The binder covered a helical surface of Csm2, a type III-A CRISPR-associated protein from Haliscomenobacteraceae, where nonpolar and aromatic side chains lay among basic ones. All structures and outcomes described here were predicted by a model, and none was measured experimentally.

Target sequence: MAYQRQKRGQNEHIQVPDFQKTWIQEGIKGDAITFAEKLGEKLAQERFTTSQIRNFYGELKRIQLKGIASHKSAFHLLRPKLAYAAKRAEKSGGRGANRFKDEIFKAHQAVNIDENGFEDRFQNFCDLCEAILAFHKASGGKD

Starting minibinder, 67 residues: MFEFTDDELVEAIRILVEELFGPDGRMSPENAAYLRGILASSRNPEEIRELLALIEEALEANEAAAQ

Computed backbone of the complex, before any changes:
């Protein structure tokens, strides 16, 4: 066998599947779990911290506990807050914050908060975010 | 927590709005509807008047670019 000076392993190259809005619109399925796993791994590779995800998720849980129907403005404001956090992380060299932001923006839009059925879609959004956090932590994401 | 001061929130909105415009100076209809959603869901306009003004200016600029 010829000597190979450089090897490419699947463990070093993480492919994140495309987000599918049907996970938010219709419910979390097995391919959404694979997405959350690969995104969580990729974010850890890109040095996105668990505290950044946990801060976002904490705000999301507050909205959930208080009731999404009466707190739609707080849901809307999640996007500018994410954009702000990603901009600041850029100055520290963290590339994962922009990846997280871009994926969450797609899921956030799919909730379609001003249309009937938003409560179930919001719950699916929360479940997806929780899965991303769990897999990020499992992949060695720093606190 | 994801708690922002008023000044931080205004800056957050400014950053987001800049990202929503494409290189042609226009934003997608979906993004424009999203900004209108923020306007419609506001309950205390006095506290966030500057934030709402930024959103209104962005929507007006988007309309002008579509002319």

The binder's first helix lay across target Pro80, Ala83 and Tyr84, its second met target Ser73 and His76, and its N-terminal loop reached target Asn55 and Lys81. Each mutant was made from, and compared with, the best design so far, termed the template.

L51Y changed a third-helix leucine that only grazed target Leu77. The model suggested higher affinity than before, and the change entered the template. Tyr51 likewise only grazed Leu77, while binder Phe2 gained contact with target Leu78. The local contacts did not explain the improvement.

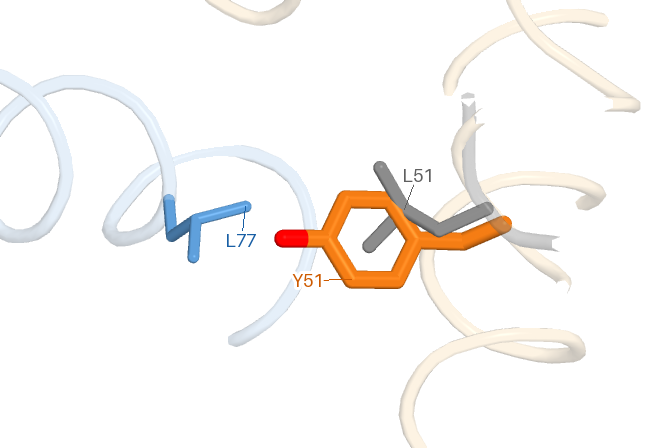
L51Y beside target Leu77, with the old side chain in gray, the new one in orange and the target's residue in blue. Only one of the repeated predictions is pictured each time, with dashes for its possible hydrogen bonds; some don't hold up in repeat predictions, and the text doesn't count them.

E30R reversed the charge of a second-helix residue in marginal contact with target Gln109. This mutant was predicted to perform worse than the template and was set aside. Arg30 rested against Gln109 and binder Ser41 reached target Lys72, but binder Ile15 and Leu16 lost target Ala83 and Phe105, respectively. The lost nonpolar packing may have outweighed the gains.

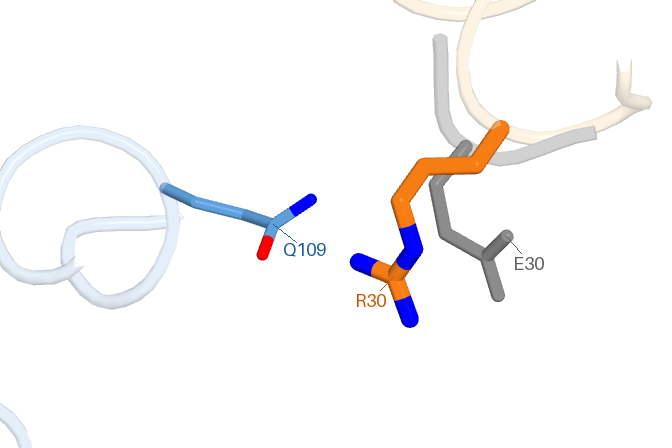
E30R beside target Gln109.

I38A shortened a second-helix side chain that lay against target His76. In predicted binding, the mutant was far inferior to the template and was discarded. It could not be placed reliably on the target, which suggested that the isoleucine's nonpolar bulk helped seat the second helix.

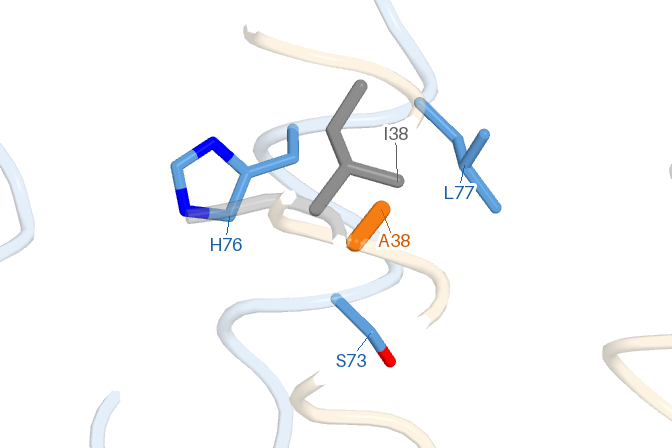
I38A with target Ser73, His76 and Leu77.

A12I enlarged a first-helix residue nestled against target Pro80 and Tyr84. The model marked this mutant as a much worse binder, and the template was kept. No dependable bound arrangement emerged. A branched side chain probably could not fit where the helix closely approached the two target rings.

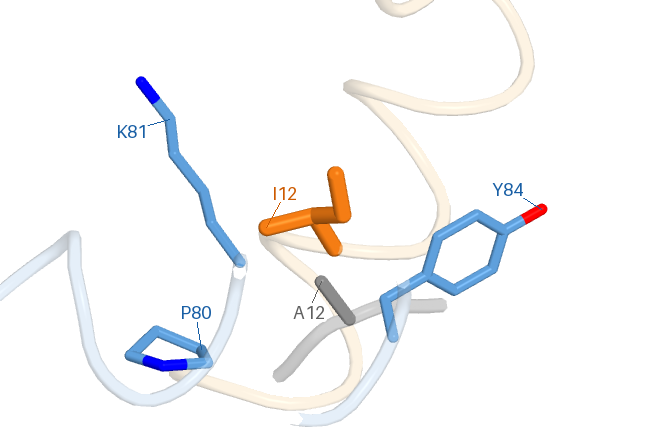
A12I with target Pro80, Lys81 and Tyr84.

I15L moved the branch point of a first-helix side chain touching target Ala83, Tyr84 and Lys87. The mutant was predicted to lose affinity and was not retained. Leu15 kept Tyr84 and Lys87 but lost Ala83. Binder Ser41 gained contact with target Lys72 and a hydrogen bond to the target Ser73 backbone. However, binder Phe2 lost its backbone hydrogen bond to target Lys81, binder Leu16 left target Phe105, and binder Glu19 lost its salt bridge to target Lys101. Shape therefore seemed to matter here as well as hydrophobicity.

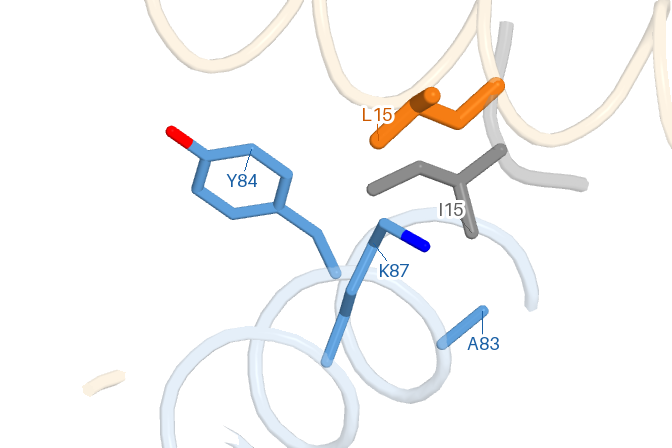
I15L with target Ala83, Tyr84 and Lys87.

M1S replaced the N-terminal methionine, which brushed target Asn55 and Arg62. Predicted binding improved, and the template became M1S/L51Y. Ser1 remained in light contact with Asn55, and binder Phe2 lost target Leu78. These contacts offered no clear explanation, although a small polar residue may suit a loosely engaged terminus.

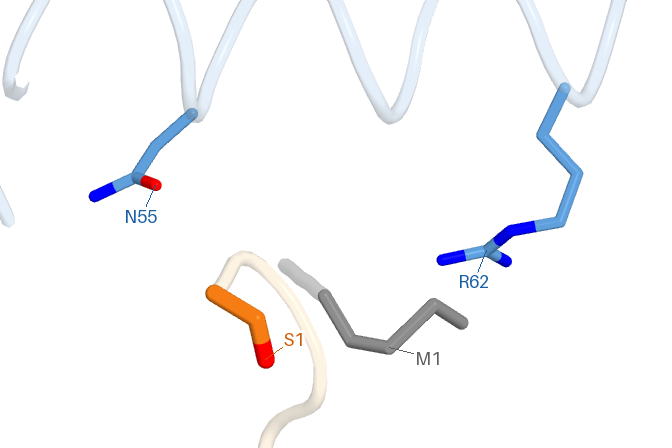
M1S with target Asn55 and Arg62.

S41A removed a hydroxyl from a second-helix residue lying against target Lys72 and Ser73. The model left affinity about where it was, and the template stood. Ala41 kept only Ser73, and binder Leu16 lost target Arg79. The hydroxyl apparently contributed little.

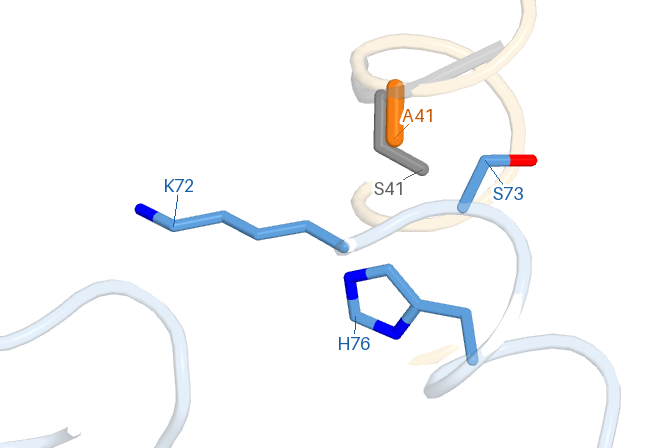
S41A with target Lys72, Ser73 and His76.

Y34S replaced a second-helix tyrosine that contacted target His76, Arg79 and His108 and hydrogen-bonded to the His76 backbone. The mutant was predicted to perform on a par with the template and was not adopted. Binder Ser34 and Asn31 both formed hydrogen bonds to target Arg79. Binder Phe2 and Leu16 gained target Leu78 and Ala83, respectively, while binder Glu8 and Tyr51 lost target Tyr84 and Leu77. The new polar bonds may have compensated for the missing ring.

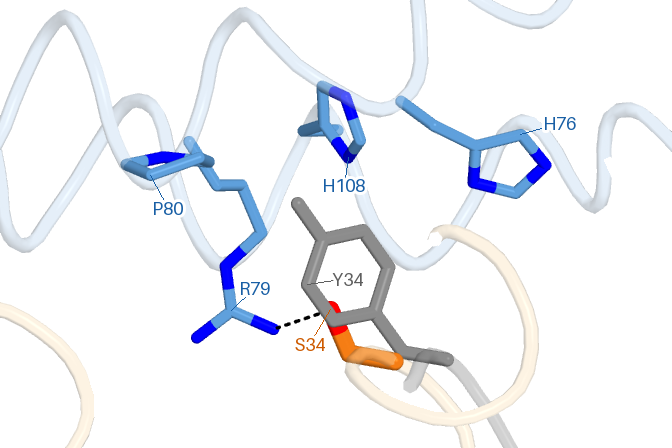
Y34S with target His76, Arg79, Pro80 and His108.

F2R introduced a charge into the N-terminal loop, where the phenylalanine touched target Asn55, Phe56, Glu59, Lys81 and Leu82 and made a backbone hydrogen bond to Lys81. In computed binding, the mutant was level with the template, which was kept. Arg2 merely skimmed Asn55, against which binder Ser1 now settled. The ring's extensive contacts apparently added less than their appearance implied.

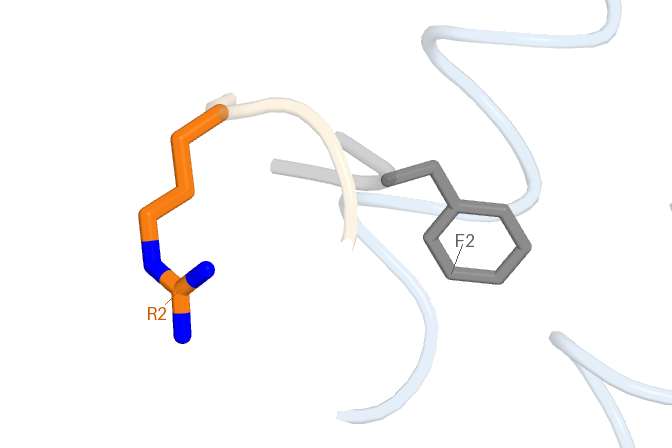
F2R, with the old binder superimposed on the new pose.

E11I placed a nonpolar side chain at a first-helix position that leaned on target Tyr84. The model classed the change as probably neutral, and it was not carried forward. Ile11 still met Tyr84, binder Glu8 lost that contact, and binder Phe2 gained target Leu78. Either side chain seemed able to offer the target ring an adequate surface.

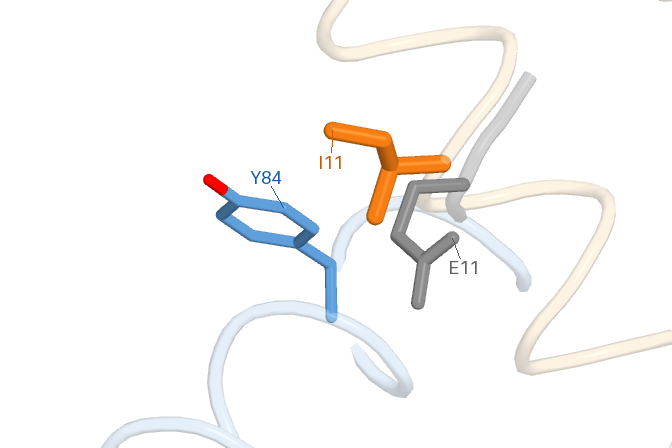
E11I beside target Tyr84.

L16S put a small polar residue in place of a first-helix leucine that sat against target Arg79, Pro80 and Phe105. The mutant was expected to lose much affinity and was rejected. Ser16 reached only Pro80, binder Ile15 lost target Ala83, and the backbone hydrogen bond from binder Phe2 to target Lys81 disappeared. Serine probably left a hydrophobic patch poorly covered.

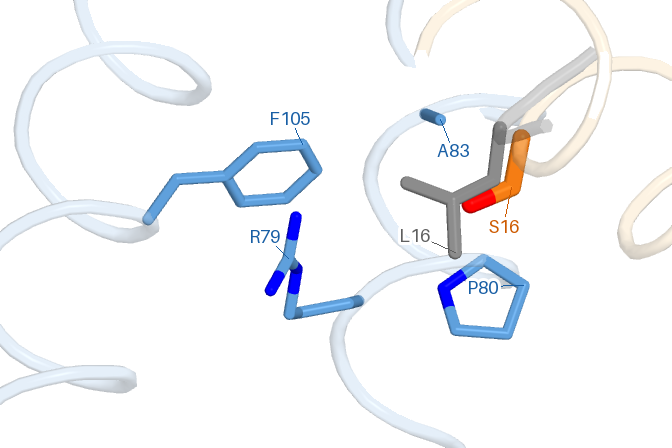
L16S with target Arg79, Pro80, Ala83 and Phe105.

A12G removed the first-helix methyl group that met target Pro80 and Tyr84. Modelled binding persisted essentially unchanged, and the template kept alanine. Gly12 lightly touched target Pro80, Ala83 and Tyr84. Binder Leu9 gained target Pro80, whereas binder Ile15 lost target Tyr84 and binder Phe2 its hydrogen bond to target Lys81. Together with A12I, this suggested that small size mattered more than the methyl itself.

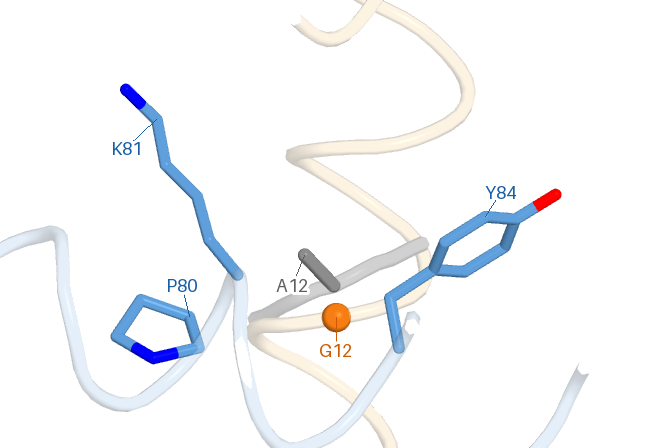
A12G with target Pro80, Lys81 and Tyr84.

S42Q lengthened a second-helix residue that scarcely reached target Ser73. The model suggested similar affinity, so the template stayed as it was. Gln42 was equally peripheral, and binder Leu16 lost target Arg79. This edge position presumably had room for a longer polar side chain.

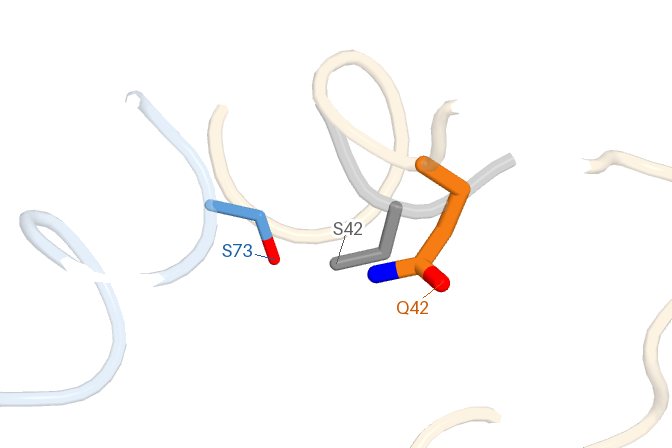
S42Q beside target Ser73.

F2Q substituted a neutral amide for the loop ring that spanned target Asn55, Phe56, Glu59, Lys81 and Leu82. Against the target, the mutant was computed to perform about as well as the template, which was retained. Gln2 only brushed Asn55 and lacked the backbone hydrogen bond to Lys81, while binder Phe4 came to rest on Asn55. As with F2R, the loop seemed able to rearrange at little cost.

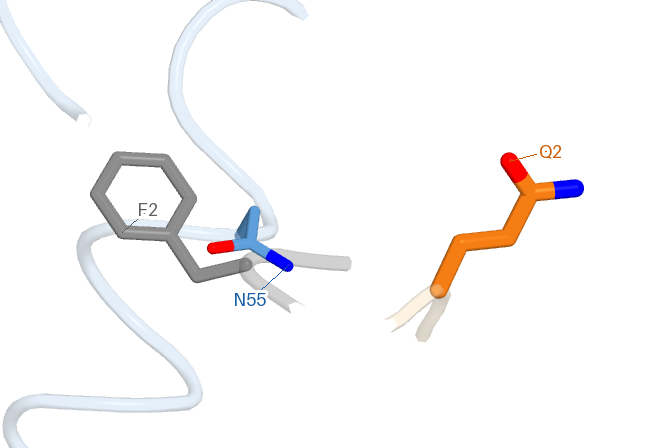
F2Q near target Asn55, with the old binder superimposed on the new pose.

L16E introduced an acid where the first-helix leucine met target Arg79, Pro80 and Phe105. In predicted binding, the change made the binder far inferior to the template, and it was dropped. Glu16 kept Pro80 and formed a salt bridge with Arg79 but lost Phe105. Binder Ile15 also lost target Ala83, binder Phe2 its hydrogen bond to target Lys81, and binder Glu19 its salt bridge to target Lys101. The new ion pair probably could not repay the cost of placing a charge on a nonpolar patch.

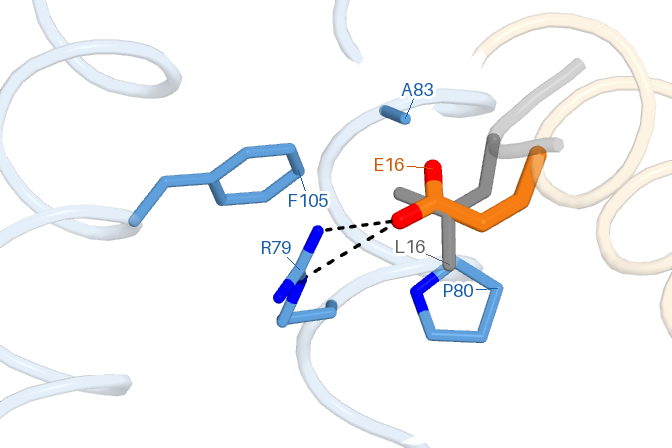
L16E with target Arg79, Pro80, Ala83 and Phe105.

L16Q exchanged the same leucine, seated on target Arg79, Pro80 and Phe105, for an uncharged polar residue of similar size. The model marked the mutant as a much worse binder, and leucine was kept. Gln16 still reached Pro80 and Phe105, though not Arg79. Considered with serine and glutamate, this implied that the site needed hydrophobic character as well as reach.

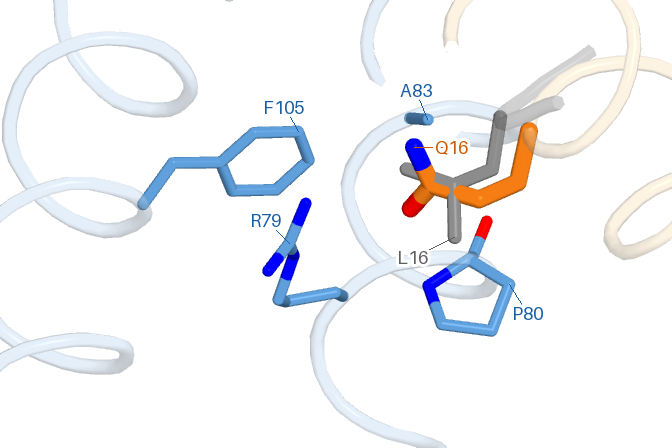
L16Q with target Arg79, Pro80, Ala83 and Phe105.

The best design overall was M1S/L51Y, which was predicted to bind far better than the starting design. Its interface was modelled with confidence and showed binder Tyr51 resting on target Leu77.

Final sequence: SFEFTDDELVEAIRILVEELFGPDGRMSPENAAYLRGILASSRNPEEIREYLALIEEALEANEAAAQ

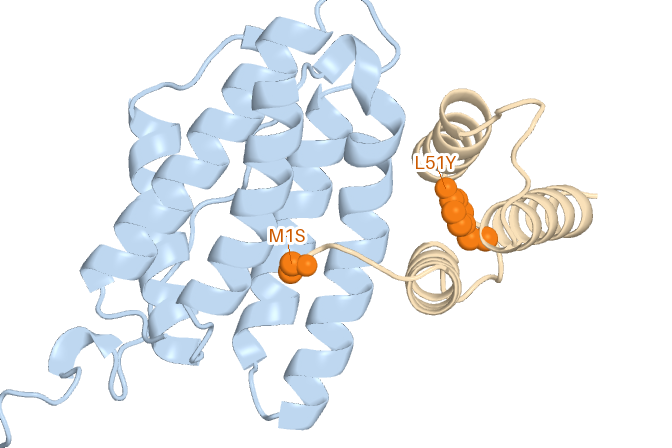
The whole final complex, with the target in pale blue, the binder in pale orange and the M1S/L51Y side chains as orange spheres.

Overall, the predictions favored a closely fitted nonpolar interface carried by the binder's first two helices. It called for hydrophobic Leu16 against target Pro80 and Phe105, bulky Ile38 against target His76, isoleucine over leucine at binder position 15 near target Ala83, and alanine or glycine at binder position 12 facing target Pro80 and Tyr84. Binder Ser1 and Tyr51 were also favored, for reasons the contacts left unclear, whereas binder positions 2, 11, 34, 41 and 42 tolerated the changes tried without benefit. The binder changes most disfavored were a polar or charged residue at 16, even one forming a salt bridge, added bulk at 12 and truncation at 38, followed by leucine at 15 and arginine at 30.